Mutational analysis of a minibinder against a Nudix hydrolase domain-containing protein

A tyrosine set in a loop between a glutamate and a lysine was the most distinctive residue of the site examined here. The target was a Nudix hydrolase domain-containing protein from unclassified Candidatus Omnitrophota, possibly represented by a single domain.

Target sequence: MKRLRTTQVSAGGVVFKRHDSIITVCLVGRRRQDDLIWCLPKGHVEKGEKFADAALREVREETGISGSLLGPINKIGYQFYDAEIKKTVSKTVHFFLIRYLRGNLDDHDDEVECARWFSISEALERAEYKGEREVLKQALARLTALR

Starting minibinder, 65 residues: MKIIEKPNYVIFEMDDGRVVIVPTTGNGDPEFPKDLPGDKDYPIIKMSPDSTLEEQKKEVLEYLQ

A model of the two together, with the target as the first chain:
Amino acid sequence: MKRLRTTQVSAGGVVFKRHDSIITVCLVGRRRQDDLIWCLPKGHVEKGEKFADAALREVREETGISGSLLGPINKIGYQFYDAEIKKTVSKTVHFFLIRYLRGNLDDHDDEVECARWFSISEALERAEYKGEREVLKQALARLTALR
Amino acid sequence: MKIIEKPNYVIFEMDDGRVVIVPTTGNGDPEFPKDLPGDKDYPIIKMSPDSTLEEQKKEVLEYLQ
Repeated sequence: MKRLRTTQVSAGGVVFKRHDSIITVCLVGRRRQDDLIWCLPKGHVEKGEKFADAALREVREETGISGSLLGPINKIGYQFYDAEIKKTVSKTVHFFLIRYLRGNLDDHDDEVECARWFSISEALERAEYKGEREVLKQALARLTALR
Repeated sequence: MKIIEKPNYVIFEMDDGRVVIVPTTGNGDPEFPKDLPGDKDYPIIKMSPDSTLEEQKKEVLEYLQ
């Protein structure tokens, strides 16, 4: 059966800081009914916007953090059929490694319930989505290789 | 067909082995459910947050024809 399709592209980041050899990363909490779901900050790429610029913007909007881009980590792709609109939705999320420069997580926006720093070990346990856990593992490997 | 209800999604398993996933919280993220077995790329049908199991079953059957 042929179905109409639409494509959505998002970008986000693993924002890290390093203190005394401890790597911490930022996760955002999103309310899901009675559950708090931890995930990486991410959002839609705007028309004409580079993926890296979108990642920095979405991190700033969702977490209050400004950071400097170190480069791409990976992209995650998935699709689903949306029964309300009768279309197959294809989503791609491009994740970037971002070094913390400034900002306070208390300045997160209303799209997320909370934003917190976790050790990267705790982030791997807390992250809801399998693909985002894989992105976190890749970030850790890259950060370990830099030192 | 077999219907397996989980806290955040329902698994519909056809007699021929095809599997379809319907997220059930309406605010559930359909992209990467934590509890899905393996790395299988099952079709996901996103439905209204107030959909019933019967509506989900009907949509799954229509999706698969």

All structures were predicted, and every outcome rested on a computed interface score that no experiment had checked.

Initially, the binder's loop around Asp29 lay against that tyrosine, target Tyr129, while binder residues 44 to 46 ran along the target strand carrying Phe80 and Tyr81. Each trial mutated the reference, meaning the best binder so far.

(1) Lys46Tyr + Tyr63Glu was far inferior by the score, and no reliable complex was predicted. Lys46 had rested on target Phe80, with backbone hydrogen bonds to Tyr81 and Ala83. The helical Tyr63 had packed against target Arg3 and Tyr81 and hydrogen-bonded to Arg3 through backbone. Losing its ring may have mattered, but the two mutations could not be separated.

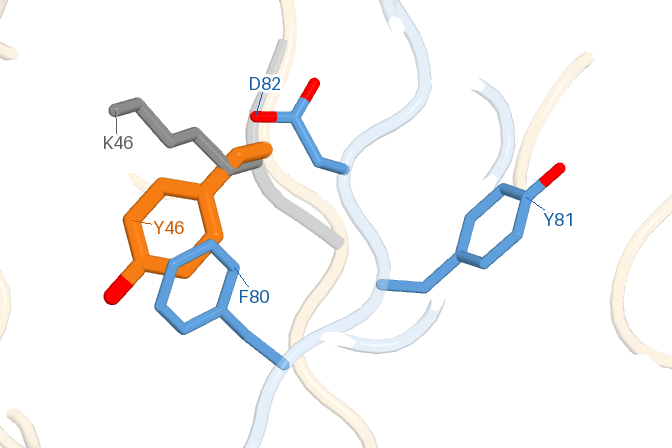
Lys46Tyr overlaid on the earlier pose near target Phe80, Tyr81 and Asp82, with the old side chain gray, the new one orange and target residues blue. In every panel, a dashed line is a polar contact in that particular model; the discussion ignores those that don't recur across predictions.

(2) Gly28Pro + Glu31Pro + Phe32Ile was level with the reference by the score and was not adopted. Glu31 had packed on target Tyr78, close to the like-charged Glu132; proline lay against Glu128 and Tyr129 instead. Positions 28 and 32 still only grazed the target. Binder Asp29 exchanged target Tyr129 for a salt bridge with Lys91, so gains and losses may have cancelled.

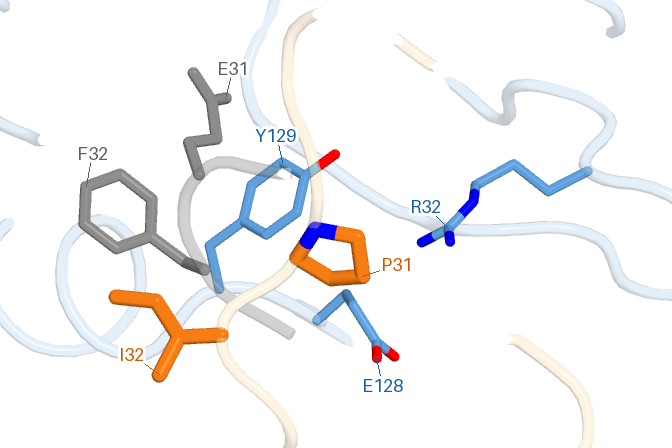
Glu31Pro and Phe32Ile near target Arg32, Glu128 and Tyr129, with the old binder overlaid on the new pose.

(3) Asp29Ser + Lys34Tyr + Tyr63Asp proved far inferior by the score, with no dependable placement of the binder. The original residues had packed on target Tyr129, on Glu128, and on Arg3 and Tyr81, respectively. Two charges and an aromatic ring were removed together, leaving the cause unresolved.

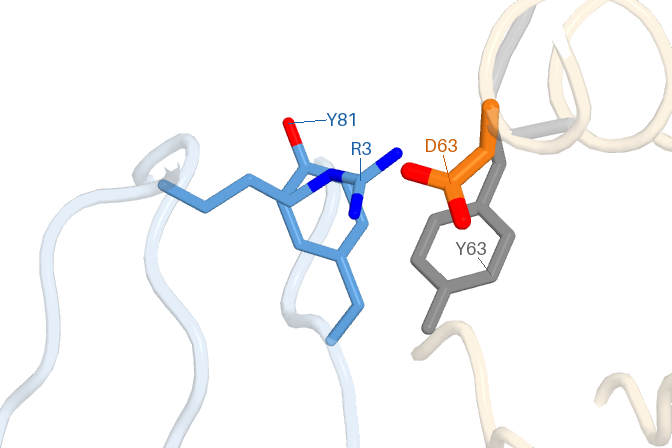
Tyr63Asp overlaid on the earlier pose beside target Arg3 and Tyr81.

(4) Asn27Gln + Met47Tyr + Ser48Thr gave a design far inferior by the score, whose docking was uncertain. Asn27 had made a backbone hydrogen bond with target Arg32, Met47 had only brushed Ala83, and Ser48 had no consistent partner. All three side chains grew, but these sparse contacts did not explain the outcome.

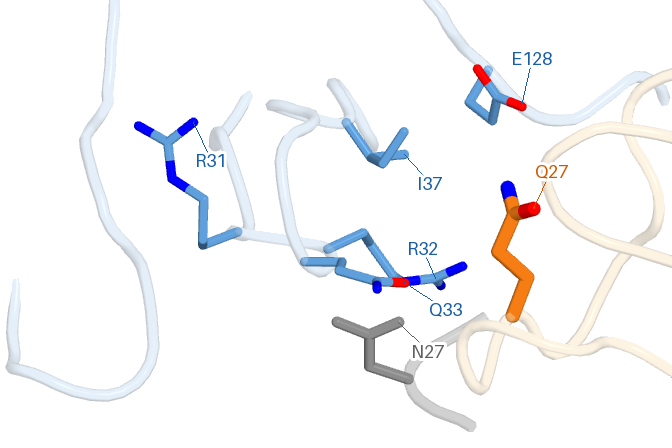
Asn27Gln overlaid on the earlier pose near target Arg32, Gln33 and Ile37.

(5) Asn27Leu + Lys46Tyr + Gln65Gly was far inferior by the score and yielded no credible pose. Leucine replaced a polar residue beside target Arg32, tyrosine replaced the lysine lying on Phe80, and the terminal Gln65 had been free of lasting contacts. Lys46Tyr was shared with trial 1, which cast suspicion on it without isolating it.

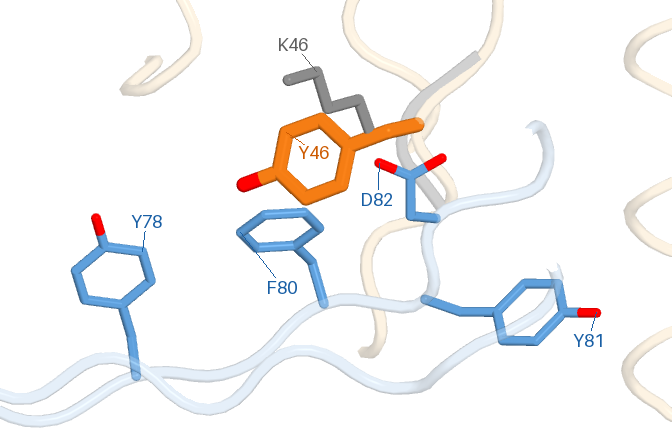
Lys46Tyr overlaid on the earlier pose near target Tyr78, Phe80, Tyr81 and Asp82.

(6) With Pro30Asp + Lys46Pro, the design was far inferior by the score and could not be placed with confidence. Both original residues had packed on target Phe80. Aspartate suits an aromatic face poorly, and proline lacks the amide hydrogen used in strand pairing, so either could have been responsible.

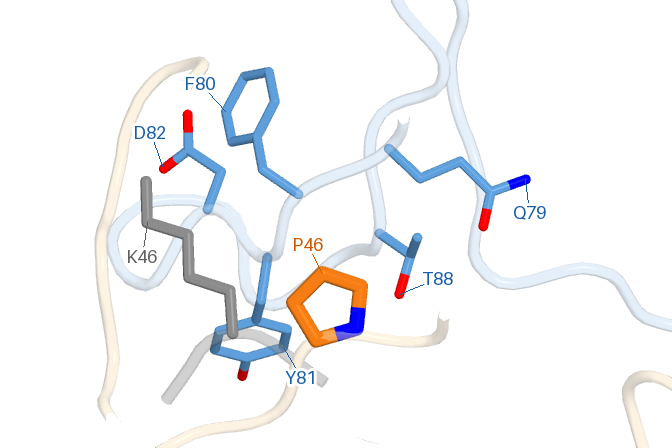
Lys46Pro beside target Phe80, Tyr81 and Asp82.

(7) Lys46His + Tyr63Asp was far inferior by the score, without a trustworthy pose. As in trial 1, a ring replaced the flexible lysine on target Phe80, and an acid replaced the tyrosine against Arg3 and Tyr81. At least one of these two positions appeared sensitive.

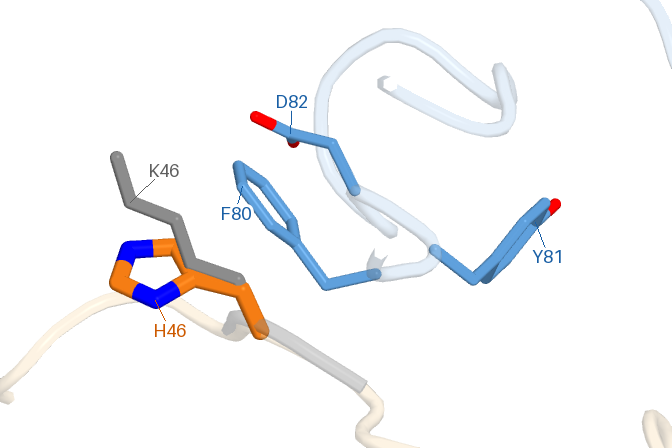
Lys46His overlaid on the earlier pose beside target Phe80, Tyr81 and Asp82.

(8) Asn27Asp + Glu31Gln was superior by the score and became the reference. In a shifted pose, Asp27 traded the backbone bond with target Arg32 for a salt bridge to Arg30 and a hydrogen bond to Tyr129. Gln31 packed among target Tyr78, Tyr129 and Glu132, hydrogen-bonding to the last, so the amide plausibly turned a repulsion into an attraction. Binder Asn8, Thr25 and Asp29 also gained contacts, with target Glu128, Ile37 and Lys42 respectively. Neither mutation could be credited alone.

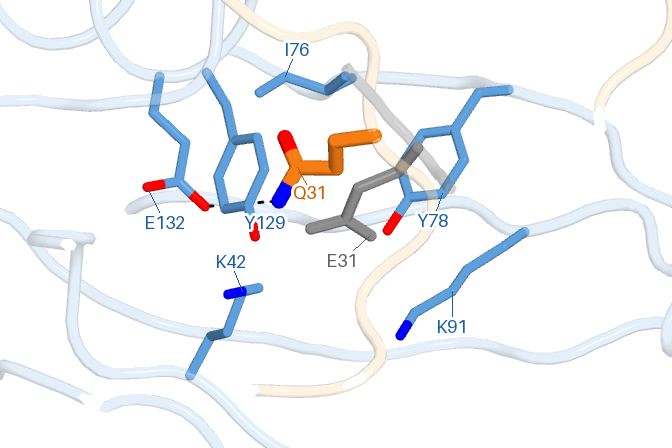
Glu31Gln among target Lys42, Tyr78, Tyr129 and Glu132.

(9) Gln31Lys + Leu36Phe + Glu62Asp was inferior by the score. Lys31 lost the contacts with target Tyr78 and Glu132 and lay against Arg32 and Tyr129, near the like-charged Lys42. Position 36 lost its backbone bond with target Lys130, while position 62 remained marginal. With an acid and a base both nearby, position 31 seemed better served by a neutral residue.

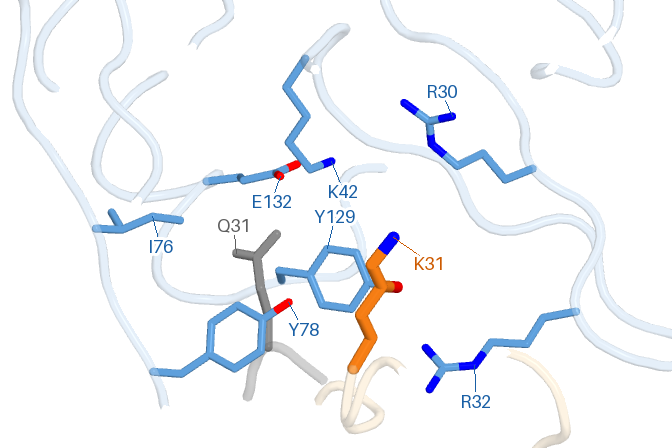
Gln31Lys near target Arg32, Lys42, Tyr78, Tyr129 and Glu132.

(10) Asp27Asn + Gln31Met was inferior to the reference by the score. Asparagine kept neither the salt bridge to target Arg30 nor the bond to Tyr129. Methionine retained the glutamine's packing and reached target Ile76, but made no hydrogen bond to Glu132. The added nonpolar contact apparently did not repay the polar losses.

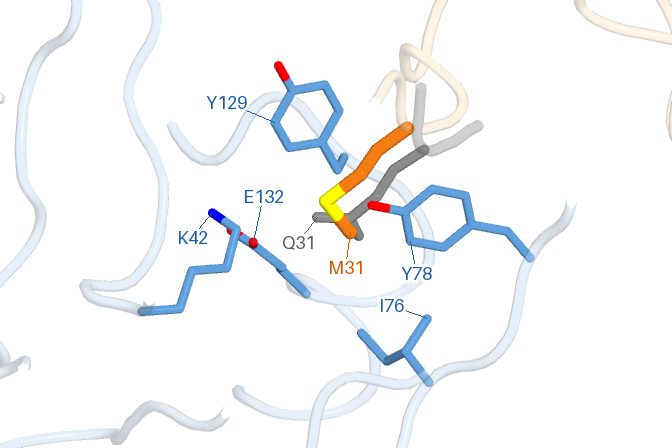
Gln31Met among target Ile76, Tyr78, Tyr129 and Glu132.

(11) Gly28Pro + Lys40Gly was far superior by the score and was carried forward. Pro28 only skimmed target Arg32 and Phe80, and position 40 had no persistent contact before or after. Binder Asp29, however, moved from target Lys42 to pack on Tyr78 and form a salt bridge with Lys91, while Asp27 left Arg30. Proline may have stiffened the loop favorably, although it had brought no net gain alongside the other mutations of trial 2.

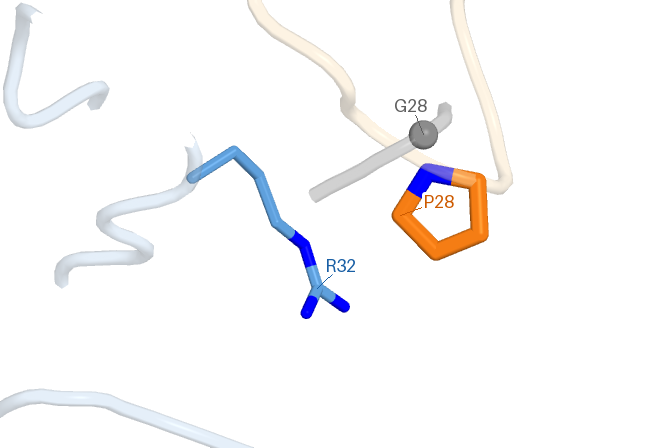
Gly28Pro beside target Arg32.

(12) Gln31Asn + Phe32Tyr was far inferior by the score. One methylene shorter, Asn31 lost target Tyr129 and Glu132 and scarcely reached Tyr78. Tyr32 packed on target Tyr129 but lacked the backbone bond that Phe32 had made with Lys130, and binder Leu36 also lost its bond there. The shorter reach at position 31 was a likely cause.

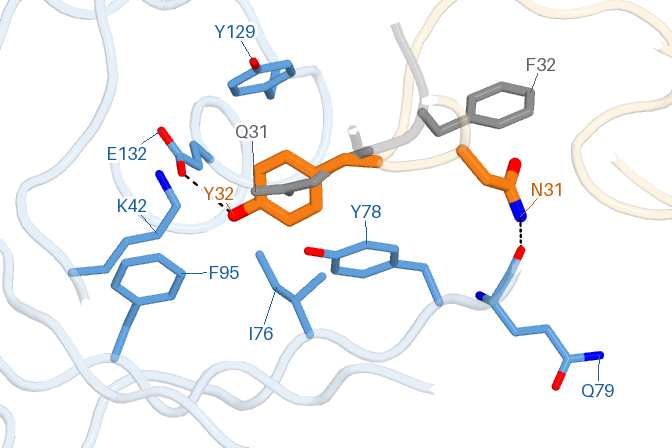
Gln31Asn and Phe32Tyr near target Tyr78, Tyr129 and Glu132.

(13) Lys34Glu + Asp50Gly produced a design far inferior by the score. Lys34 had hydrogen-bonded to the backbone of target Glu125 and Glu128 and packed on Glu128 and Arg133. Glutamate made only a salt bridge to Arg133, presumably a poor exchange, since it cannot donate to a backbone carbonyl as lysine can. Position 50 lost a faint contact with target Gln33, and binder Asp29 lost its bonds to Tyr78 and Lys91.

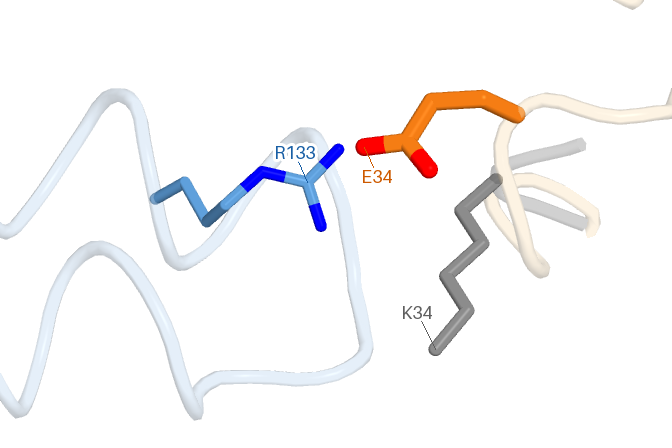
Lys34Glu beside target Arg133, with the old binder overlaid on the new pose.

(14) Phe32Asp + Lys46Val was far inferior by the score. Asp32 lost the backbone bond with target Lys130 and hardly engaged that loop. Val46 preserved the strand pairing and the packing on target Phe80, but gave up the lysine's contact and salt bridge with Asp82. Intact pairing was thus insufficient, although either mutation could have caused the decline.

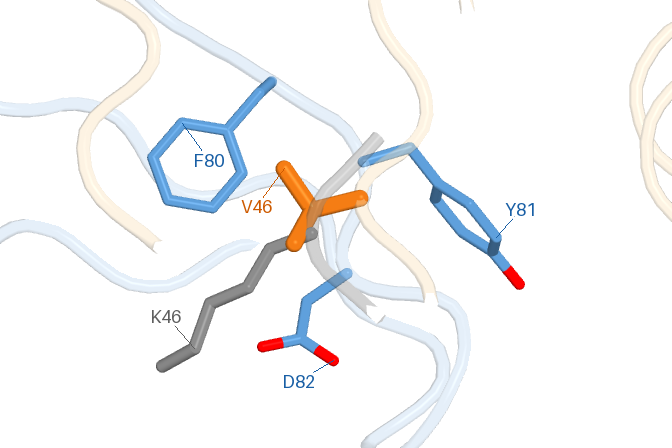
Lys46Val beside target Phe80, Tyr81 and Asp82.

(15) Phe32Tyr + Leu36Ala + Asp50Ser was superior by the score and replaced the reference. Tyr32 kept the backbone bond with target Lys130, whereas Ala36 and Ser50 lost their contacts with Lys130 and Gln33. The gains were indirect: binder Asp29 regained target Lys42, and Lys34 bonded to the backbone of Ala127. The tolerance of Tyr32 here pointed further to Gln31Asn as the liability in trial 12.

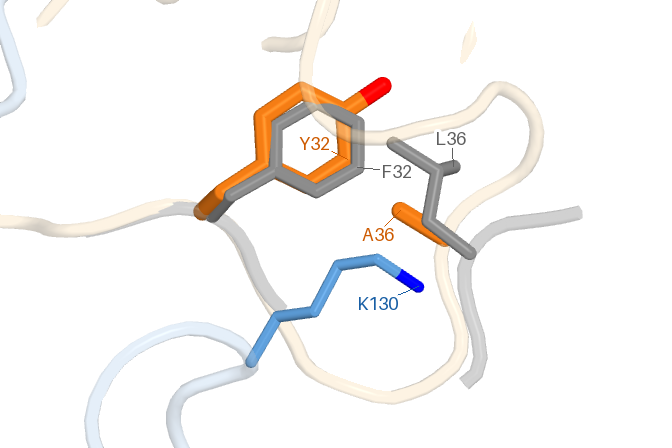
Phe32Tyr and Leu36Ala near target Lys130.

(16) Asp27Glu + Pro33Val was far inferior by the score, and the pose moved. Asp27 had by then formed a salt bridge with target Arg32 while bonding to Tyr129; the longer glutamate merely brushed Tyr78. Val33 lost the proline's light contacts with target residues 128 to 130, and binder Asn8, Thr25 and Asp29 each lost a partner. Charge alone seemed insufficient at position 27, though removing the proline may also have loosened the loop.

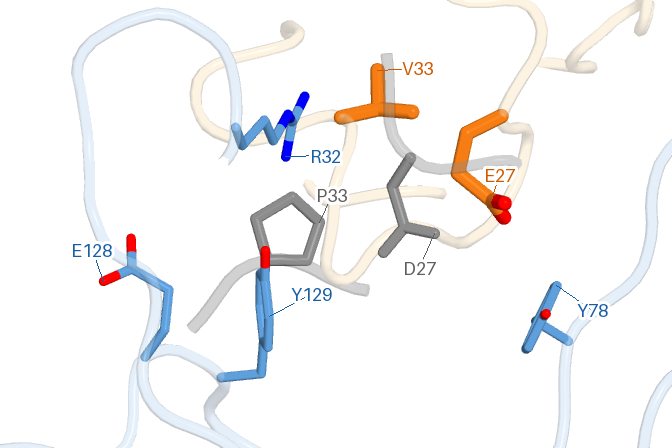
Asp27Glu and Pro33Val near target Arg32, Tyr78, Glu128 and Tyr129.

(17) Gln31Met + Tyr63Met was inferior by the score. As in trial 10, Met31 packed more widely, here adding target Lys42 and Ile76, but forfeited the hydrogen bond to Glu132. Met63 held target Tyr81 and lost Arg3, while binder Asp29 lost its salt bridge to Lys42. The recurrence suggested that packing could not substitute for the amide at position 31.

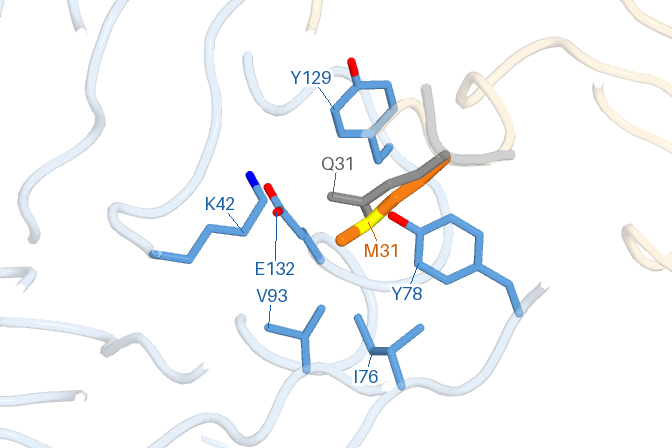
Gln31Met among target Lys42, Ile76, Tyr78, Tyr129 and Glu132.

The best design came from trial 15 and carried Asn27Asp + Gly28Pro + Glu31Gln + Phe32Tyr + Leu36Ala + Lys40Gly + Asp50Ser. It was far superior to the starting binder by the score, with a confidently predicted interface.

Final sequence: MKIIEKPNYVIFEMDDGRVVIVPTTGDPDPQYPKDAPGDGDYPIIKMSPSSTLEEQKKEVLEYLQ

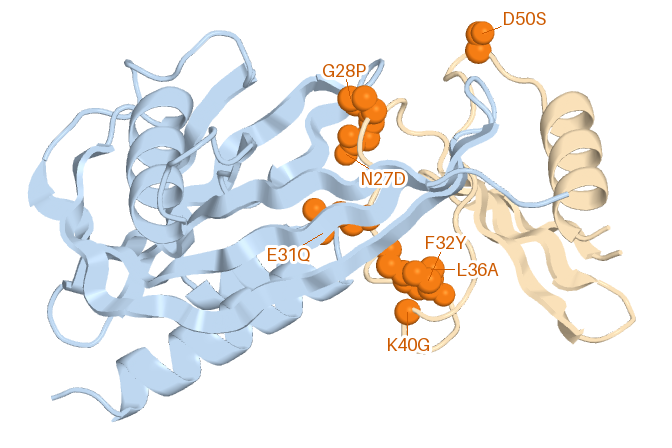
The final complex, with the target pale blue, the binder pale orange and side chains differing from the start as orange spheres.

Although mutations were only tested in combination, the predictions favored a binder with two anchors. The first was a polar loop: a short acid at position 27 for target Arg32 and Tyr129, an aspartate at 29 for Lys42, Tyr78 and Lys91, and a glutamine at 31, neutral and long enough to bond with Glu132. Prolines at 28 and 30, an aromatic residue at 32 and a lysine at 34, reaching the target backbone around Glu128, completed it. The second anchor paired binder residues 44 to 46 with the strand at target Phe80 and Tyr81, with a lysine at 46 for Asp82 and a nearby tyrosine at 63 for Arg3 and Tyr81.

The predictions disfavored designs with a lengthened or neutral residue at 27, a shortened, basic or methionine side chain at 31, an acid at 32 or 34, or any tested replacement of Lys46 or Tyr63. Overall, they favored polar groups of matching length and charge over additional nonpolar packing.